The target is a lysozyme inhibitor LprI N-terminal domain-containing protein from Marinomonas, and the sequence here may cover only one domain of it.

Target sequence: MWSIKRNLMGAALVIMWSTHTFGNPLIEFGKRCLIAEQQLNQVAMQVNQRQQNHQQAQQVSQGIKQQIQHYETQQARLVTSLEECQQASKNTPYCHKVRDQHQQLNQLIRETKQALLDEEESVSLYSYELIRDDYEQKLARFQMRCRNSNQHYAFIQNPEAYSAVCHNEALKQTQTCSFL

Starting minibinder, 63 residues: MSAIEAMEQLYREGKEKYAGDRPGLRRVKEAIAQLKRMIKEAIRAGTEPSPEELRAAFDEAVA

In silico complex, binder last:
Amino acid sequence: MWSIKRNLMGAALVIMWSTHTFGNPLIEFGKRCLIAEQQLNQVAMQVNQRQQNHQQAQQVSQGIKQQIQHYETQQARLVTSLEECQQASKNTPYCHKVRDQHQQLNQLIRETKQALLDEEESVSLYSYELIRDDYEQKLARFQMRCRNSNQHYAFIQNPEAYSAVCHNEALKQTQTCSFL
Amino acid sequence: MSAIEAMEQLYREGKEKYAGDRPGLRRVKEAIAQLKRMIKEAIRAGTEPSPEELRAAFDEAVA
């Protein structure tokens, strides 16, 4: 006459085994968010490296601009002398020197302006913009999916999922594993 | 290798190959401008061009 109890216990055990979940989706969520955060941190490091290269390229461009201004200042000092040579005499040794210096400065200014244009088209300037845009887009996606979501709130409050994903002190300090 | 790193490498290679060749250097710079547009469009789409796709586009544009 124990079969009724054993049958009820057996049916309950079967029901429990039949309702056993097939994996915890919050564990998978947490693992995906850790991977996304790691990728985001790698891109953030690339932004910092590109920013240093960008600053260096800006310094080079500024130096070229200063050289142009130097040549233009020197050329401006010749304007009065050149005008006098045009009005008075064209053939003195002094006026030949003034014309030669003015033409030389014209050539240097053109060449240095072309060097500035080439430097401003530098891949270092454009690479920083691209990696920054990539970082900003990845950051926005991470915040929407992994920080500002009902899934993250549920993940943080689920002891099984949190322990499985955030299982050491370094991981607990991540944004994925941090409480809001 | 990222798409941005692949583009940077292609630029360095092109500058070395066409050193002293002003028309060649201009084609290299124009090719890089095209790669930057490809990468920027891929970033908006949430995708990434392969290094092989970037090299092929670069070689065609420089030719």

The site is mostly helical, with a hydrophobic patch of Val123, Tyr126, Leu130 and Ile131 bordered by polar and charged residues. The binder initially covers this patch with Ile4, Met7 and Tyr11 from helix 1 and Lys36, Ile39 and Ile43 from helix 2, while its Glu8 pairs with target Arg50. All structures and binding outcomes here are computed, not measured. Each mutant is made from, and compared with, the best design so far, called the incumbent.

## Mutant 1: R44H, S50T

R44H in helix 2 and S50T in a loop give a better predicted binder, which becomes the incumbent. His44 rests against target Gln137, which the arginine only grazes, while binder position 50 makes no lasting contact with either side chain. The histidine is the likelier contributor, though the replacements are not tested separately.

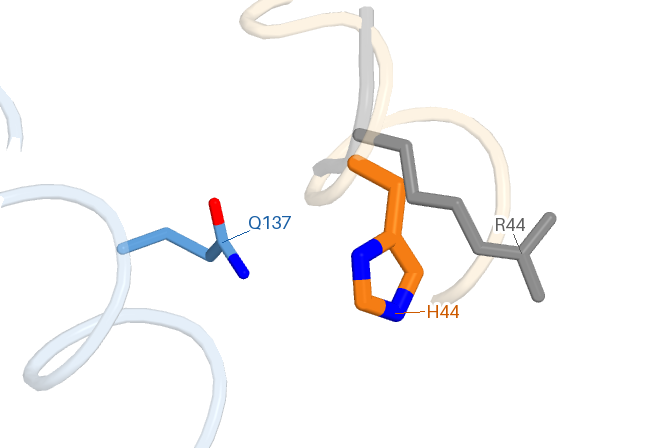
R44H beside target Gln137, with the old side chain gray, the new one orange and target residues blue. These views use one predicted model apiece and draw its polar contacts as dashes; the discussion ignores those that don't recur across predictions.

## Mutant 2: K29N, I39V

With K29N and I39V in helix 2, the design is far less likely to bind, by the model. In the incumbent, Lys29 forms a salt bridge with target Asp118 and Ile39 lies against target Leu130. The mutant has no reliable placement, so whether the lost charge or the smaller hydrophobic side chain matters is unresolved.

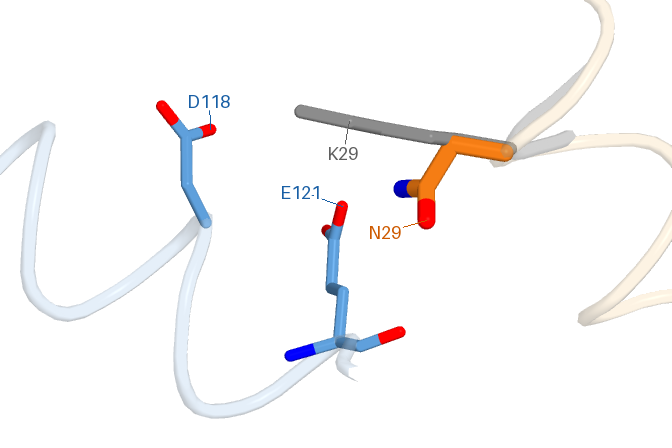
K29N overlaid on the earlier design's pose, with target Asp118 and Glu121.

## Mutant 3: Y11S, K36R

Y11S in helix 1 and K36R in helix 2 leave predicted binding about the same, and neither is kept. Ser11 gives up most of the tyrosine's contact with target Val123. Arg36 also loses Val123, but stays against target Tyr126 and Leu130 and adds a hydrogen bond to Tyr126. The gain and losses may cancel, or all may be minor.

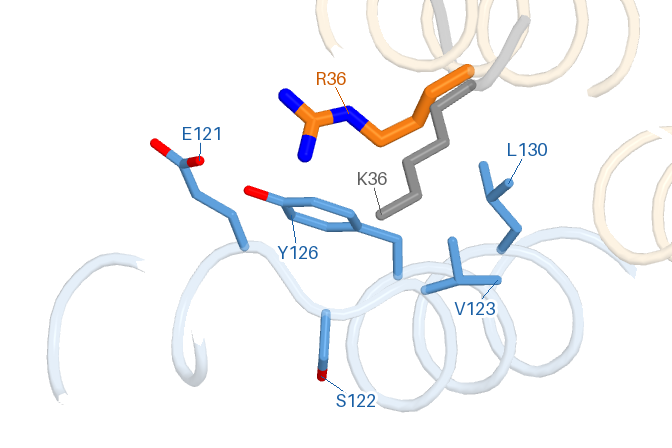
K36R with target Glu121, Ser122, Val123, Tyr126 and Leu130.

## Mutant 4: K29R, I39T

K29R with I39T makes a far poorer predicted binder, with no dependable bound arrangement. Arginine retains the positive charge that pairs with target Asp118, whereas threonine brings a hydroxyl to a hydrophobic contact with target Leu130. Suspicion therefore falls on position 39, although this pair does not isolate it.

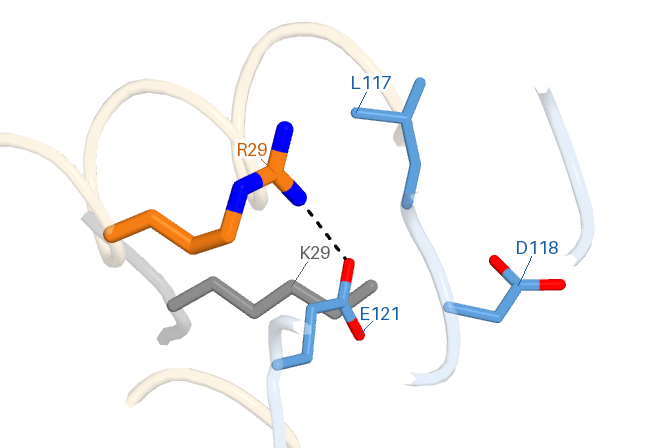
K29R near target Leu117, Asp118 and Glu121.

## Mutant 5: I4Y

I4Y, early in helix 1, leaves the design much less likely to bind, by the model. Ile4 nestles against target Leu130 and Ile131, and with tyrosine there the binder cannot be placed reliably. The larger, hydroxyl-tipped ring probably fits poorly against these aliphatic side chains.

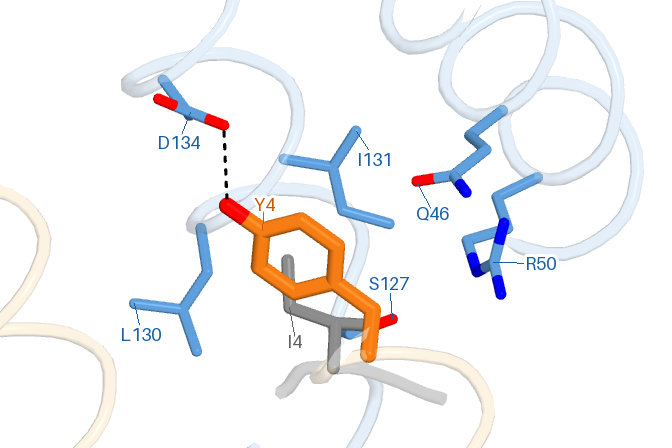
I4Y among target Arg50, Ser127, Leu130 and Ile131.

## Mutant 6: E8D, K36R

Combining E8D in helix 1 with K36R yields a poorer predicted binder. Asp8 keeps the salt bridge to target Arg50 but loses glutamate's hydrogen bond to target Ser127 and its packing on Ser127 and Val123. Arg36 now touches only target Leu130. Since K36R is tolerated in mutant 3, aspartate's shorter reach is the more plausible cause.

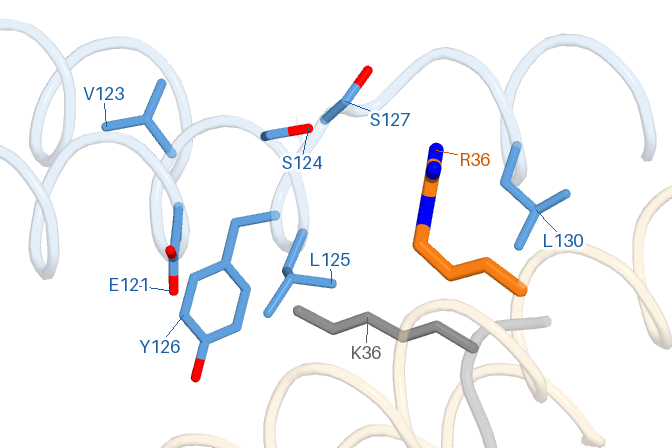
K36R with target Val123, Tyr126, Ser127 and Leu130.

## Mutant 7: K36A

K36A makes the design far more likely to bind, by the model, and is carried forward. Lys36 spans target Val123, Tyr126 and Leu130, whereas alanine touches only Tyr126. The binder shifts, and target Glu120 gains a hydrogen bond and packing from binder Tyr11, plus a salt bridge from binder Lys15. A long, charged side chain at 36 may obstruct this seating, which would also fit the lack of improvement with arginine.

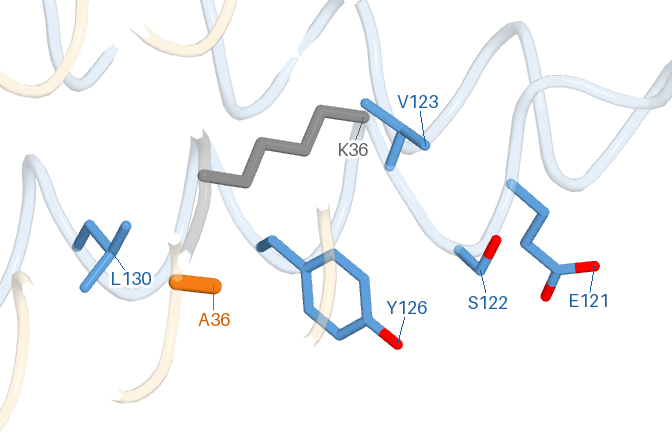
K36A facing target Val123, Tyr126 and Leu130.

## Mutant 8: H44D

H44D produces a comparable predicted binder, so histidine stays. In the shifted incumbent, His44 only brushes target Asp133, and Asp44 similarly skims target Gln137. Binder Lys40 gains a salt bridge to Asp133, while binder Arg22 leaves target Leu117. Position 44 now appears peripheral.

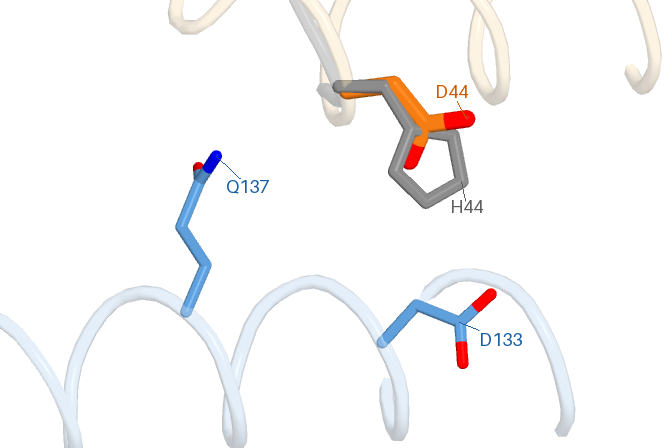
H44D near target Asp133 and Gln137.

## Mutant 9: I4F, K15E

The helix 1 pair I4F and K15E gives a much poorer predicted binder. It docks differently, with Phe4 on target Asn148, Ser149 and Asn150 instead of Leu130 and Ile131, and position 15 loses its salt bridge to target Glu120. Both replacements could contribute: one again puts a ring at position 4, and the other risks repelling the lysine's acidic partner.

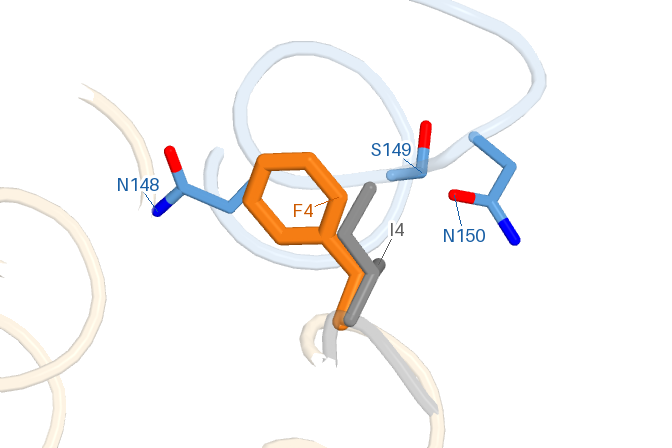
I4F with the old binder overlaid on the new pose, beside target Asn148, Ser149 and Asn150.

## Mutant 10: I43V

After I43V in helix 2, the design is about as likely to bind, by the model, and the incumbent stands. Ile43 contacts target Leu130 and Asp133, and its backbone hydrogen-bonds to target Gln137. Valine retains only a glancing contact with Gln137, suggesting that these interactions are dispensable.

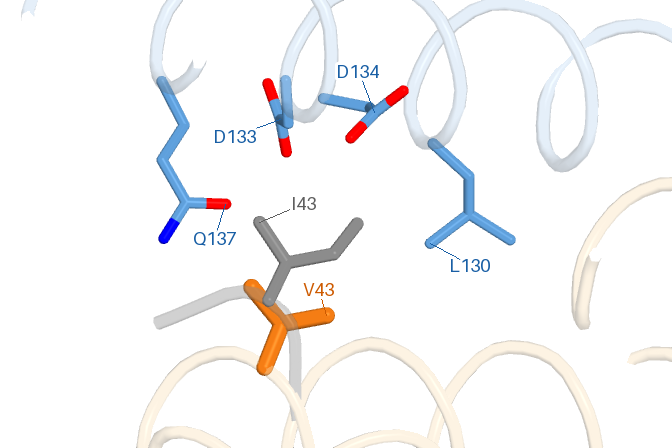
I43V with target Leu130, Asp133, Asp134 and Gln137.

## Mutant 11: R22Q, A33V

R22Q and A33V, both in helix 2, make no clear difference to predicted binding and are not retained. Gln22 keeps contact with target Gln114 but not Leu117, and Val33 meets target Tyr126 as alanine does. Binder Tyr11 moves its hydrogen bond from target Glu120 to the Glu119 backbone, and binder Lys15 adds one to the backbone of target Asp118. This edge seems to allow several similar arrangements.

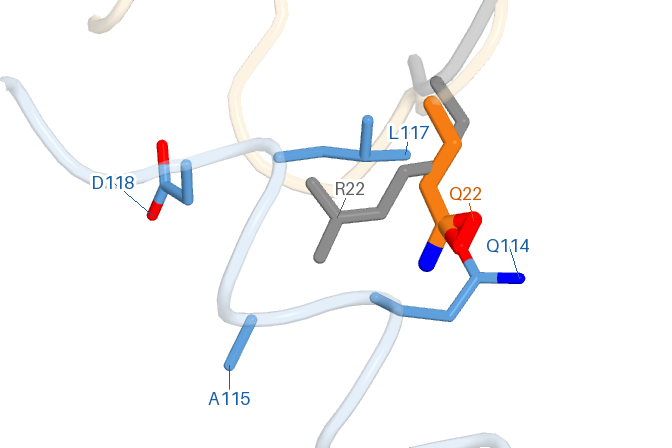
R22Q beside target Gln114, Ala115, Leu117 and Asp118.

## Mutant 12: E8Y, I43R

Together, E8Y and I43R result in a far poorer predicted binder. Tyr8 lies against target Val123 and Ser127 but lacks glutamate's salt bridge to target Arg50 and hydrogen bond to Ser127. Arg43 trades isoleucine's contacts for a hydrogen bond to the backbone of target Leu130, and binder Met7 loses its hold on that leucine. New hydrogen bonds from binder Tyr11, Lys15 and Lys29 to the target backbone do not compensate. Losing Glu8 is a plausible cause, but so is bringing a charge to the hydrophobic patch.

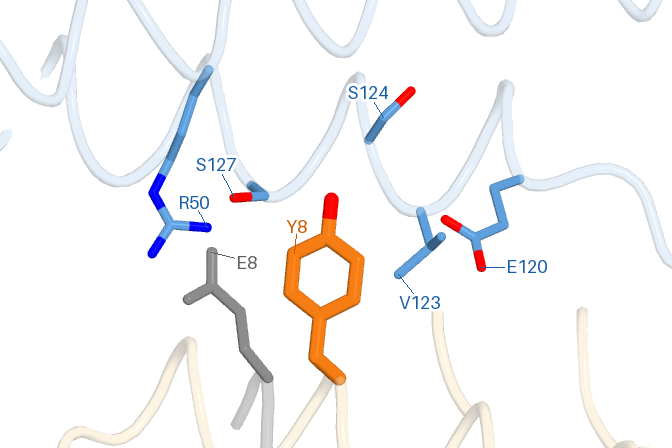
E8Y with target Arg50, Val123 and Ser127.

## Mutant 13: K29Q

K29Q leaves the modelled likelihood of binding essentially unchanged, and lysine stays. Gln29 preserves the hydrogen bond to the backbone of target Leu117 but loses the salt bridge and backbone hydrogen bond with target Glu119. Binder Tyr11 also loses its hydrogen bond to target Glu120. In this pose, at least, charge at 29 seems optional.

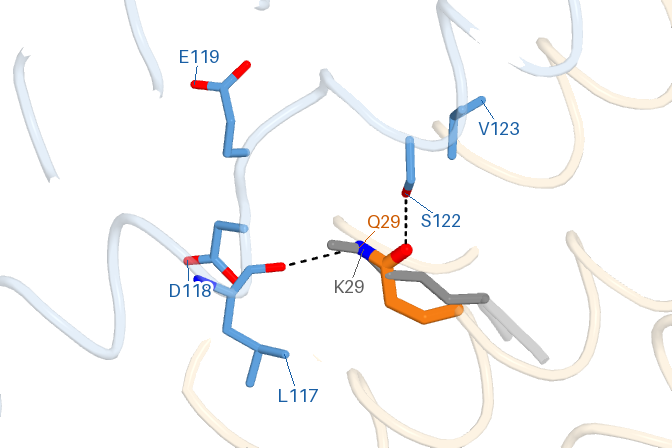
K29Q near target Leu117, Asp118 and Glu119.

## Mutant 14: I39Y

With I39Y alone, the design is far less likely to bind, by the model. Ile39 sits on target Leu130, and no trustworthy complex emerges with tyrosine. Given that the valine and threonine mutants also fare badly, this spot probably needs a closely matched hydrophobic shape.

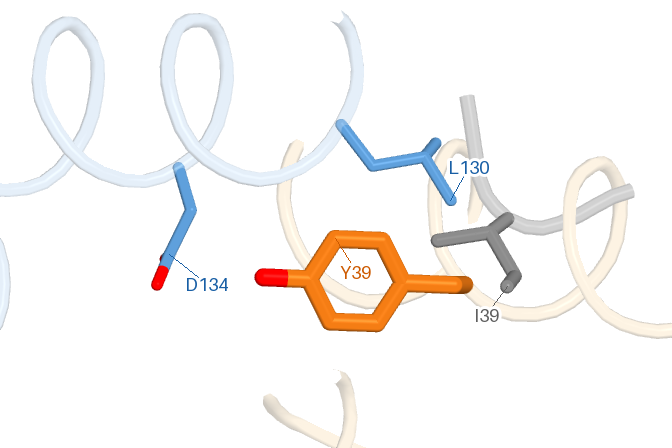
I39Y beside target Leu130 and Asp134.

## Mutant 15: Y11N, A33V

Y11N with A33V is about level with the incumbent as a predicted binder and is set aside. Asn11 still hydrogen-bonds to target Glu120 and touches target Val123, while Val33 stays on target Tyr126. Binder Met7 gains contact with target Ser127 and binder Lys15 with target Asp118, as binder Lys29 loses its hydrogen bonds to the target backbone. A ring at 11 appears unnecessary.

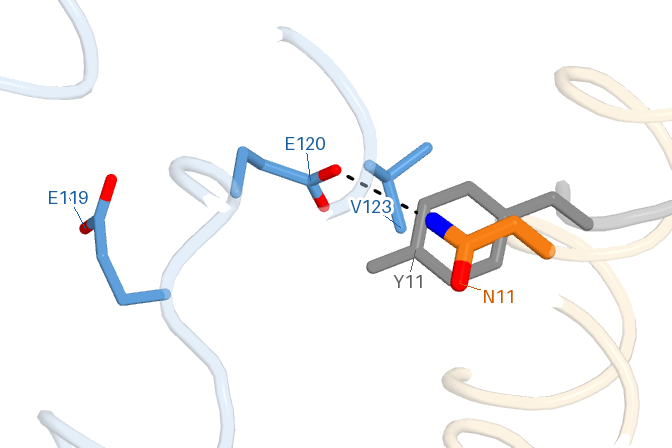
Y11N with target Glu119, Glu120 and Val123.

## Mutant 16: L25I, I39R

L25I and I39R in helix 2 make a much poorer predicted binder, without a credible docking position. The incumbent's Leu25 scarcely reaches target Asp118, so the likelier problem is a long, charged arginine replacing Ile39 against target Leu130. That inference agrees with the other replacements at 39.

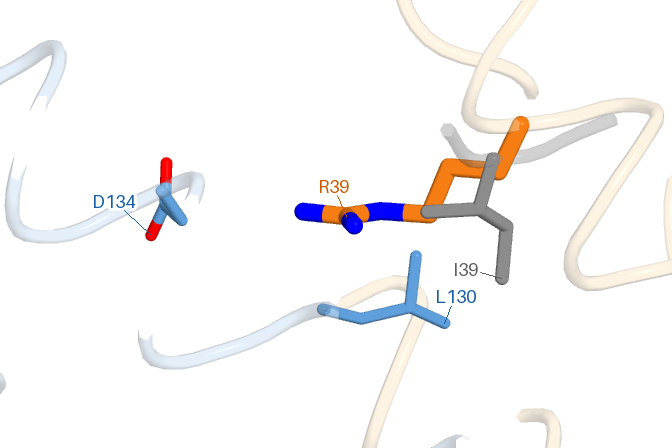
I39R overlaid on the earlier design's pose, with target Leu130 and Asp134.

## Mutant 17: Y11F

Predicted binding holds steady with Y11F, which is not adopted. The ring still lies on target Glu120 and Val123, but removing its hydroxyl removes the hydrogen bond to Glu120. That bond may be worth little, or a new contact between binder Met7 and target Ser127 may offset it.

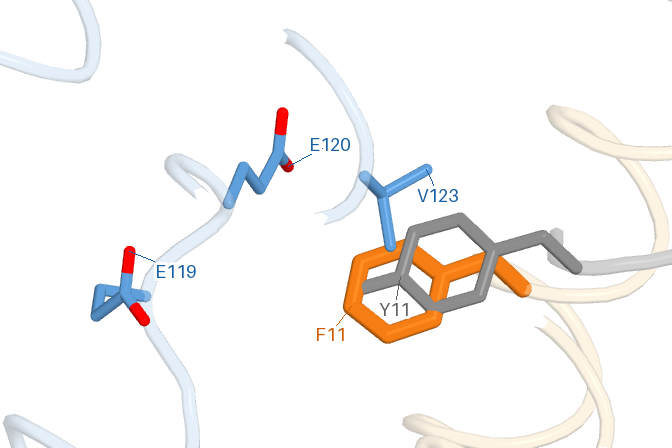
Y11F beside target Glu119, Glu120 and Val123.

## Mutant 18: R22T, L25K

R22T and L25K, early in helix 2, give a better predicted binder and a new incumbent. Thr22 hydrogen-bonds to target Gln114 while keeping contact with Leu117, and Lys25 forms a salt bridge with target Asp118, which leucine hardly reaches. Nearby, binder Tyr11 switches its hydrogen bond from target Glu120 to the Glu119 backbone, which binder Lys29 releases. Both replacements seem suited to this polar, acidic edge, but their contributions cannot be separated.

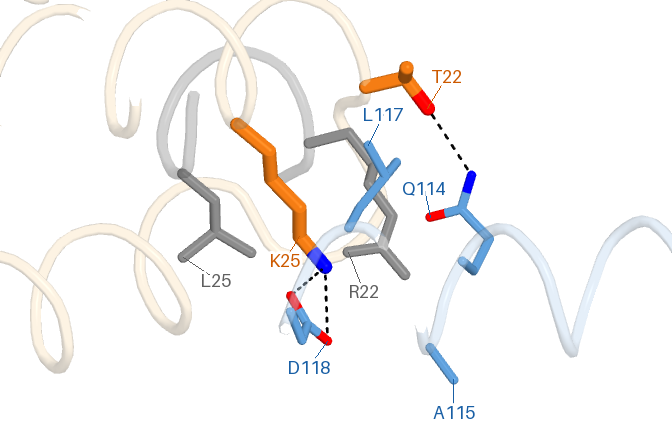
R22T and L25K with target Gln114, Ala115, Leu117 and Asp118.

## The resulting design

Mutant 18 is the best overall and a far better predicted binder than the starting design. It carries R22T, L25K, K36A, R44H and S50T, and its interface is predicted with confidence.

Final sequence: MSAIEAMEQLYREGKEKYAGDTPGKRRVKEAIAQLARMIKEAIHAGTEPTPEELRAAFDEAVA

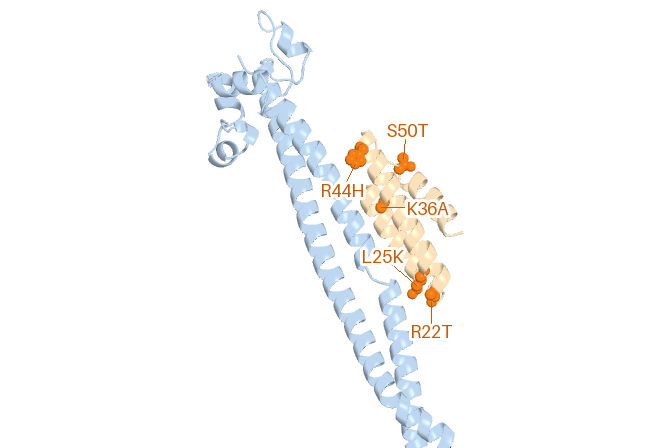
The whole final complex, with the target pale blue, the binder pale orange and side chains that differ from the start as orange spheres.

## What this target wants

The predictions favor aliphatic packing around target Leu130, especially from binder Ile4 and Ile39, with Met7 alongside. They favor glutamate at binder position 8, long enough to reach both target Arg50 and Ser127, and a small alanine at 36 against target Tyr126. Along the target's acidic stretch from Asp118 to Glu120, the preferred design places lysines at 15, 25 and 29, with binder Thr22 hydrogen-bonding to nearby target Gln114.

Binder positions 11, 29, 33 and 44 tolerate some variation, and 43 accepts valine. The predictions argue against aromatic rings at 4, any tested departure from isoleucine at 39, and long basic side chains at 36. On the weaker evidence of paired replacements, they also disfavor shortening or neutralizing Glu8, an acid at 15 and arginine at 43.